# Editing a minibinder against a Maribacter methyltransferase

The target is a class I SAM-dependent methyltransferase from Maribacter.

Target sequence: MFRFISFIKFYLTANNQHGIHSPFVYDYITKCLYQNKKLKLPISLKLVVKSITYFKYQSIFLVGDYKASEEVVEWHCPDISFIENNADVVLANISDLSNINLDFRNGSNDRMLLLDGIHKNKRNLESWKNLKSEHNVRVTIDMFYCGAVFFRKEQAKEHFKIRI

Starting binder sequence: METRRERLRRIARKAAASLARNGGEDFDPELLRELRDLDEAELDEIIEEMMDDLVESMRRRAEEDPDNPYIKEFFELLQ

Folding the sequences together gives this model.
């Protein structure tokens, strides 16, 4: 019930690329997210593999249960380094967010946090809403299954809901 | 002089009509702004009002685009 209503609210308020005026977000959507690579992976792993290729990320932090996906990620991204500090991209379930020590002050301006399960339950959705309000969070992209978070210092705070 | 209830019904009719035409793929920008301005309770009212139209629209979309992940998700969650 919660997830069904949350899905409908997402679907009624989401864009495709035609309503996006941010060059960064528009390019990410059109050149990465909408590209069909025919990957046989769960949606979160598809999104992170595509994003590693698009942004040319060199390192990833796989949090919690995602540590079991290391071989799959390495198979699709053979040059990636698996690290826990200052990774270019972090993949986590949002329920693990409080357990993540993310120091973005020392890292790349183009780092991404990809969060799975943002609409799974009321607690997760509240965590997503709270994250959007954090000072250092600049761009968020809610794709229902996952949320992407960017910390680009040059961008004004913007929050998108995108159907992929 | 539009009441709150009249406003929500107007938005629900617009959204239902848009869903009937294109499954909500390109909502008119004004309609999207109105939908995004609604609070949680108002969205709940809209969804209840338009549920039958929404289900019918998604059934038609499933025939046209059977591999669409959001359409699949809708029917999985509906059960």
């Amino acid at each position: 019930m919660f997830r069904f209503i949350s899905f409908i609210k997402f679907y009624l308020t989401a864009n495709n690329q035609h309503g996006i005026h941010s060059p960064f977000v528009y390019d990410y959507i059109t050149k990465c997210l909408y590209q069909n690579k025919k990957l046989k992976l769960p949606i979160s792993l598809k999104l992170v593999v595509k994003s590693i290729t698009y942004f040319k990320y060199q390192s990833i932090f796989l949090v919690g249960d995602y540590k079991a996906s290391e071989e799959v990620v390495e198979w699709h991204c053979p040059d990636i380094s698996f690290i826990e500090n200052n990774a270019d991209v972090v993949l986590a379930n949002i329920s693990d967010l409080s357990n993540i020590n993310l120091d973005f002050r020392n890292g790349s301006n183009d780092r991404m946090l990809l969060l799975d399960g943002i609409h799974k339950n009321k607690r997760n959705l509240e965590s997503w809403k709270n994250l959007k309000s954090e000072h250092n969070v600049r761009v968020t992209i809610d794709m229902f299954y996952c949320g992407a978070v960017f910390f680009r210092k040059e961008q004004a705070k913007e929050h998108f809901k995108i159907r992929i | 002089m539009e009441t709150r209830r009249e406003r929500l019904r107007r938005i629900a009719r617009k959204a239902a009509a848009s869903l009937a035409r294109n499954g909500g793929e390109d909502f008119d920008p004004e309609l999207l702004r109105e939908l995004r301005d609604l609070d949680e309770a108002e969205l709940d009212e809209i969804i209840e009002e338009m549920m039958d139209d929404l289900v019918e629209s998604m059934r038609r979309r499933a025939e046209e685009d059977p591999d669409n992940p959001y359409i699949k998700e809708f029917f999985e969650l509906l059960q």

Every structure and outcome here is a computed prediction, not a measurement.

## I47L

Does it matter whether the binder has isoleucine or leucine at position 47, in helix 3? It does: I47L ranks worse, so I47 stays. Isoleucine rests against the target's I5, I8 and K9, whereas leucine reaches only I8. The two are the same size, which suggests that shape makes the difference.

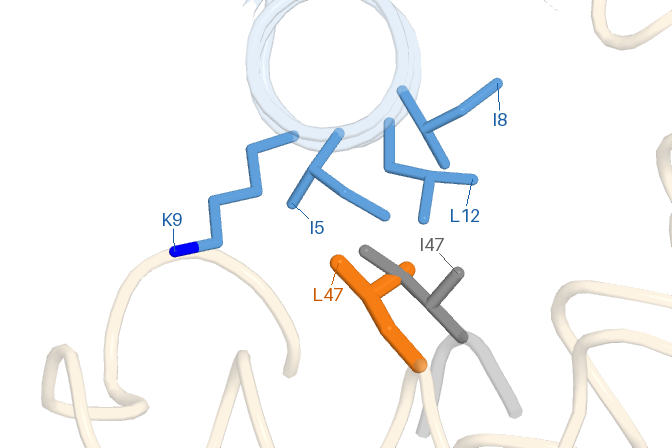
I47L, with the old side chain in gray, the new one in orange, and target residues I5, I8, K9 and L12 in blue. The close-ups each come from a single predicted structure, whose polar contacts are dashed; the description keeps to bonds found in a majority of the models.

## F27M

What happens when F27M trades a ring in a binder loop for a flexible chain? The design ranks better and becomes the parent sequence. Methionine only grazes target L12, against which phenylalanine packed, so the benefit probably lies elsewhere. Binder L19 now meets the target's Y11 and L12, and the backbone of binder G23 hydrogen-bonds to target R163, although helix 3 gives up some contacts.

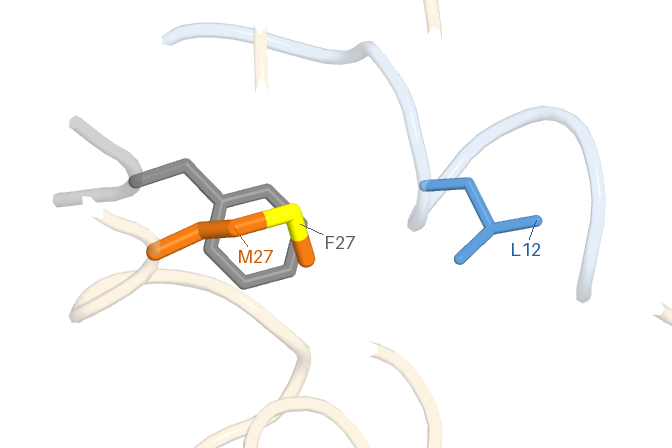
F27M beside target L12.

## D44L

Binder D44, in helix 3, forms a salt bridge with target K9, so what does D44L do? It ranks better and is carried forward. Leucine merely brushes the target's M1 and I5, but the binder shifts, bringing its M27 against target L12 and its L35 against target T13 while some other contacts lapse. The new placement may be worth more than the salt bridge.

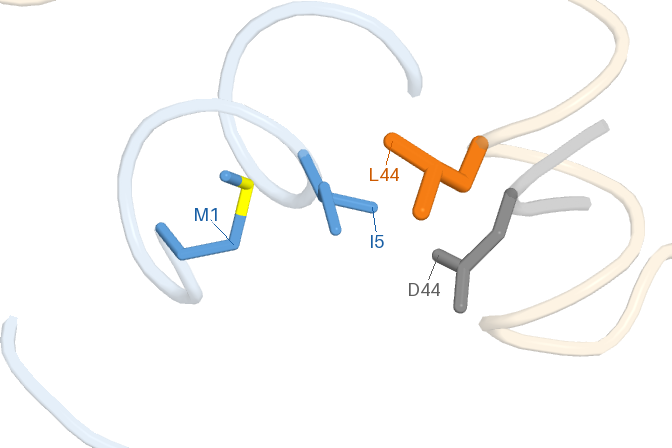
D44L near target M1 and I5, with the old binder laid onto the new pose.

## L43M and L78I

How do two conservative edits fare, L43M in helix 3 and L78I in helix 4? Together they rank better, and both enter the parent sequence. Methionine keeps leucine's contacts with the target's I5 and K9 and adds I8, while position 78 touches target F4 either way. The longer reach of methionine is a plausible cause, but neither edit is tested alone.

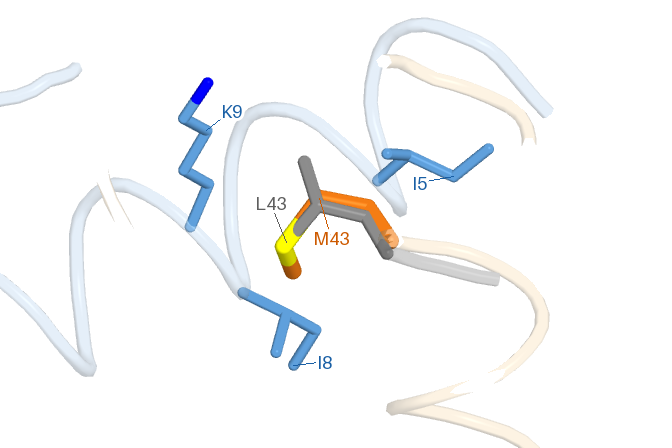
L43M with target I5, I8 and K9.

## E25V

What comes of E25V, which makes a charged loop residue nonpolar? The ranking hardly moves, and the parent sequence keeps E25. A hydrogen bond to target N16 gives way to packing against the same residue, and the backbone of binder G24 picks up a bond to target R163. These changes seem to cancel.

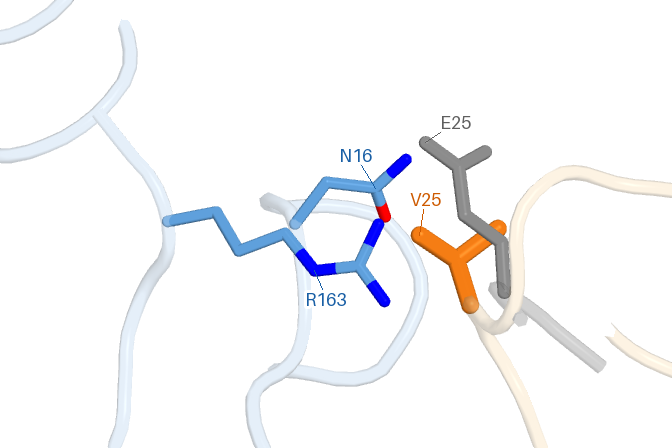
E25V with target N16 and R163.

## E25G and L35T

Suppose that loop takes E25G while helix 2 takes L35T: what follows? This design ranks far worse and is dropped. Glycine still bonds to target N16, through its backbone. Threonine stays against target L12 and hydrogen-bonds to its backbone, but loses leucine's contact with target T13. The binder shifts, and its L19, L32 and R36 also lose contacts. A looser loop, a smaller polar residue in the helix, or both could be responsible.

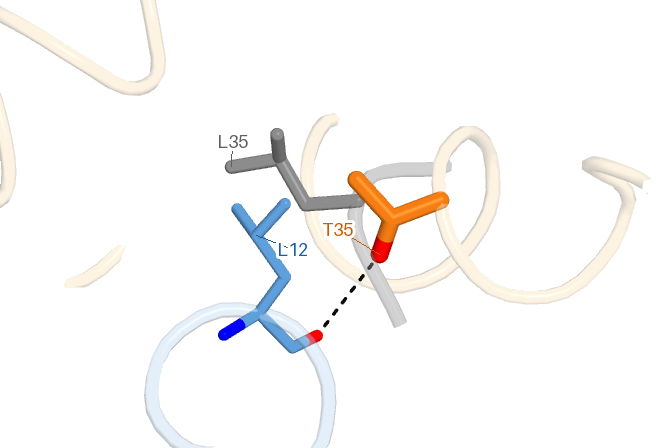
L35T beside target L12, with the old binder laid onto the new pose.

## L19I and L38F

What if two leucines change but stay hydrophobic, with L19I in helix 1 and L38F in a loop? The pair ranks far worse, so both leucines remain. Position 19 actually extends its contacts from target L12 to Y11 and R163. However, the backbone hydrogen bond from binder L38 to target K9 dwindles to a faint touch, and binder R36 ends up near the like-charged target K161. Those changes may outweigh the added packing.

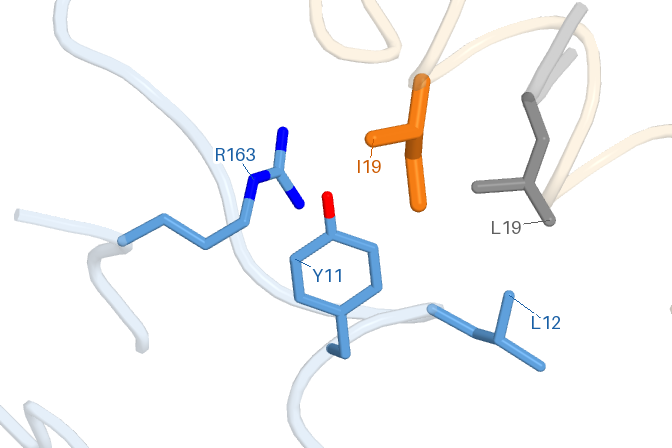
L19I with target Y11, L12 and R163, the old binder overlaid on the new pose.

## L38V and E73D

How does the binder respond to two shorter side chains, L38V in the loop and E73D in helix 4? It ranks far worse, with no reliable placement on the target, and neither edit is kept. In the parent sequence, L38 bonds to target K9, while E73 forms a salt bridge with target R3 and lies against the target's F7, F144 and Y145. Aspartate may fall short of these partners, though valine could equally be the cause.

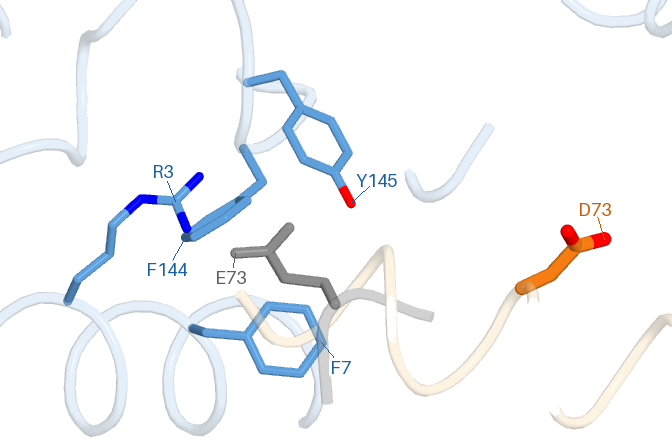
E73D with target R3, F7, F144 and Y145, the variant laid onto the earlier pose.

## R61L and L77V

Where do R61L in helix 3 and L77V in helix 4 take the design? It ranks better, giving a new parent sequence. Binder R61 sat near target R163, and leucine removes that likely repulsion without making a lasting contact of its own. Valine keeps target F4 but lets go of F7. Elsewhere, some packing is lost, but binder S57 hydrogen-bonds to target Y11 and binder D65 forms a salt bridge with target K37. Charge relief is a reasonable explanation, although the two edits cannot be separated.

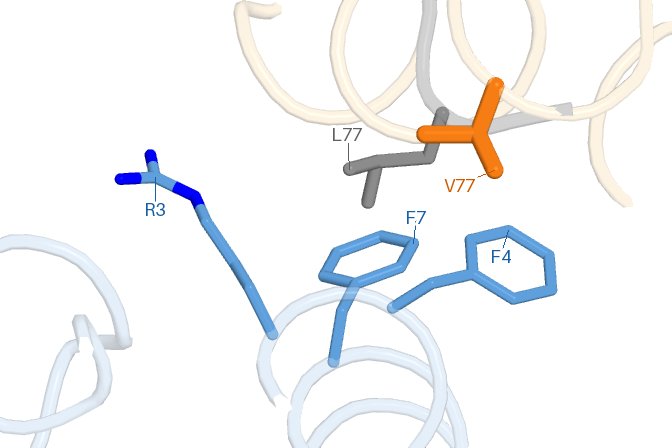
L77V with target R3, F4 and F7.

## L38K

Binder L38 bonds to target K9 through its backbone, so does a side-chain edit such as L38K matter? The design ranks far worse, and leucine stays. Lysine holds no stable contact with the target, and the binder's M43, I47 and S57 lose contacts too. Leucine may set the shape of this loop, and a positive charge near target K9 may add to the trouble.

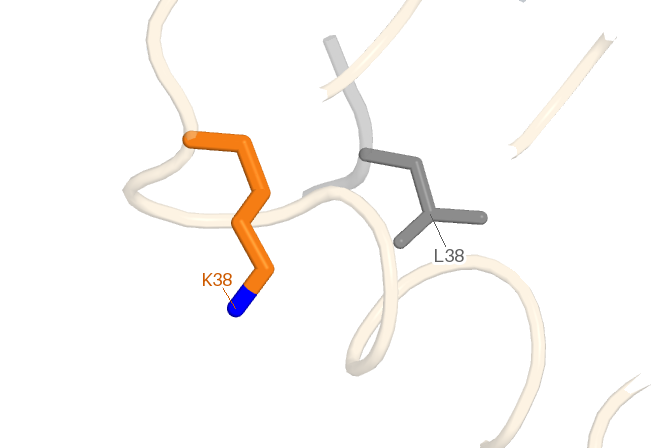
L38K, with the old binder laid onto the new pose and no target residue close enough to draw.

## I47E

What does a negative charge do in helix 3, introduced by I47E? It ranks far worse and is discarded, with no dependable bound arrangement predicted. In the parent sequence, I47 sits among the target's F4, I5 and I8. Burying a carboxylate against those nonpolar side chains is probably too costly.

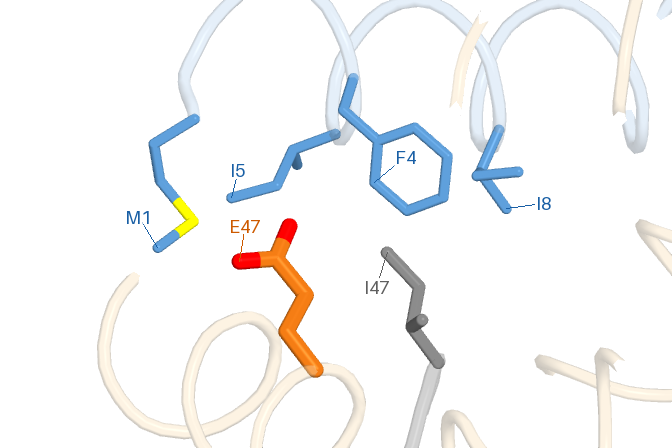
I47E with target M1, F4, I5 and I8, the variant laid onto the earlier pose.

## I47M

And what about I47M at the same site? This design ranks about level with the parent sequence, which retains I47. Methionine covers the target's F4, I5 and I8 just as isoleucine does. Taken with the leucine and glutamate results, this suggests that the site needs a nonpolar side chain able to span the patch.

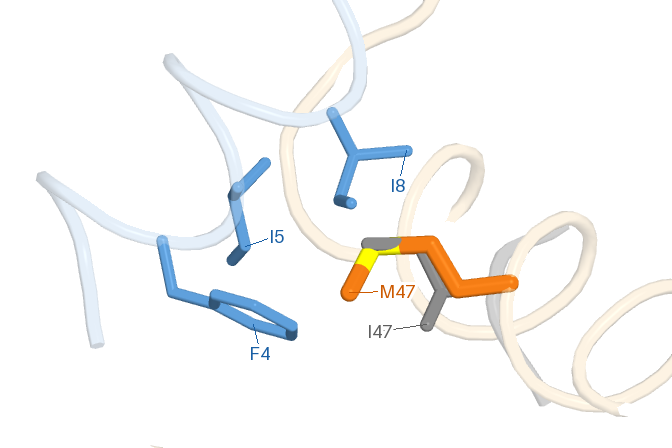
I47M with target F4, I5 and I8.

## L35F and Y70R

What if helix 2 gains a ring through L35F while helix 4 loses one through Y70R? The result ranks far worse and is set aside, and its position on the target is uncertain. In the parent sequence, L35 touches the target's L12 and T13. Binder Y70 nestles among the target's F7, F10, Y145, R163 and I164, and hydrogen-bonds to the target backbone at M143 and I164. Arginine would plausibly spoil that fit and repel R163, but the bulk of phenylalanine may also contribute.

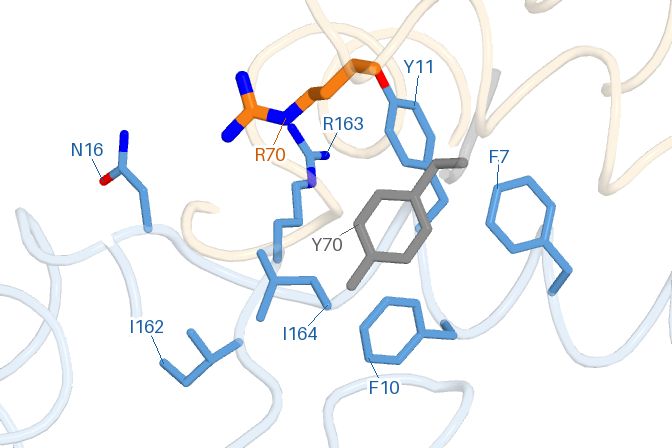
Y70R with target residues including F7, F10, R163 and I164, the variant laid onto the earlier pose.

## R36E and M43D

How do two acids near target K9 fare, R36E in helix 2 and M43D in helix 3? They rank far worse, yielding no trustworthy complex, and the parent sequence stands. There, the backbone of R36 bonds to target K9, and M43 lies across the target's I5, I8 and K9. Aspartate seems ill suited to that largely greasy surface, though the charge reversal at position 36 could matter as well.

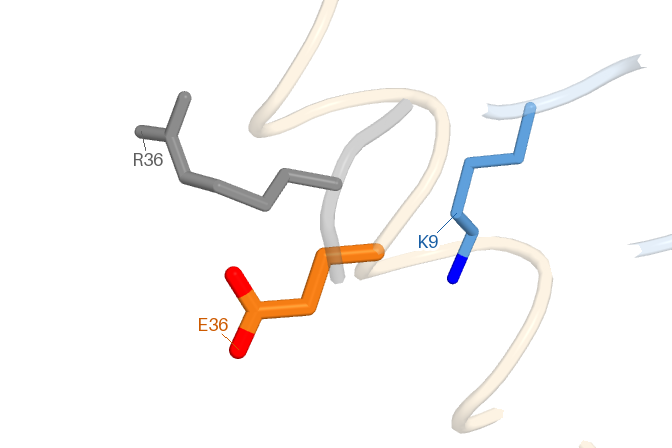
R36E near target K9, the variant laid onto the earlier pose.

## M43L and D65N

What happens when M43L restores the original leucine and D65N neutralizes a loop residue? The design ranks far worse, so neither edit is adopted. Leucine keeps the target's I5 and K9 but misses I8, and binder I47 loses target I5. Asparagine gives up the salt bridge to target K37. The cost could come from packing, charge or both.

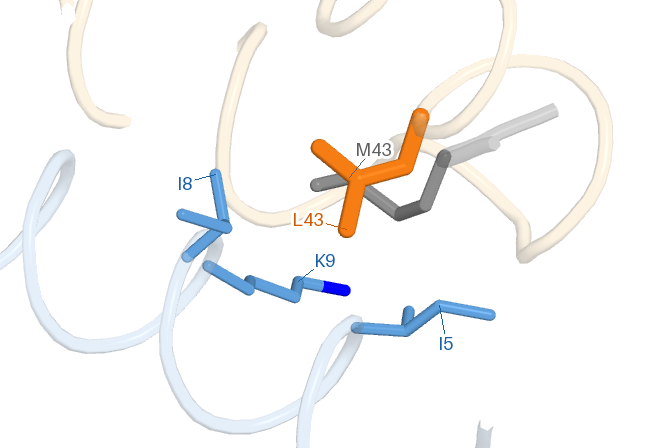
M43L with target I5, I8 and K9.

## L38A and M43L

Does the answer change if M43L is paired with the loop edit L38A instead? This too ranks far worse and is not kept. The binder cannot be placed with confidence, so there are no new contacts to explain the result. Both positions meet target K9 in the parent sequence, and changing them together may unsettle that region.

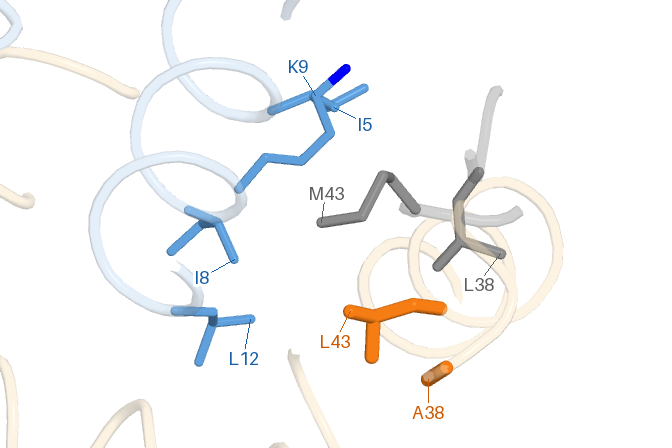
M43L and L38A with target I5, I8, K9 and L12.

## The final design and what the target wants

The best design carries F27M, L43M, D44L, R61L, L77V and L78I. It ranks far better than the start, and its interface is predicted with confidence.

Final sequence: METRRERLRRIARKAAASLARNGGEDMDPELLRELRDLDEAEMLEIIEEMMDDLVESMRRLAEEDPDNPYIKEFFEVIQ

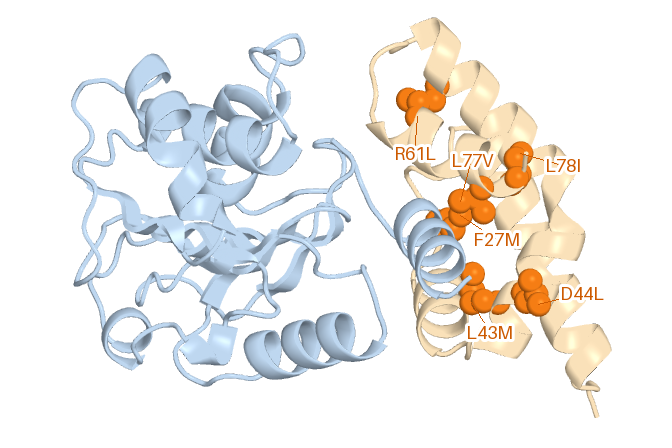
The whole final complex, with the target pale blue, the binder pale orange and the side chains that differ from the start as orange spheres.

The predictions favor a hydrophobic binder face along the target's N-terminal helix. Binder M43 and I47, with methionine an acceptable alternative at 47, cover the patch around target I5 and I8. The binder's F74, V77 and I78 gather at target F4, while its L19, M27, L32, L35 and M50 cover target L12 and T13.

Around that face, the favored design keeps leucine at 38 with its backbone bond to target K9, tyrosine at 70 among the target's aromatic rings, and acids at 65 and 73 opposite target K37 and R3. The ranking evidence for 65, 70 and 73 comes only from paired edits. Not every salt bridge is needed, since leucine outranks aspartate at 44.

The predictions argue against putting charge into the hydrophobic face, against replacing binder L38, and more tentatively against positive residues near target R163. Even a swap between similar nonpolar side chains can lower the ranking, so shape deserves as much attention as hydrophobicity.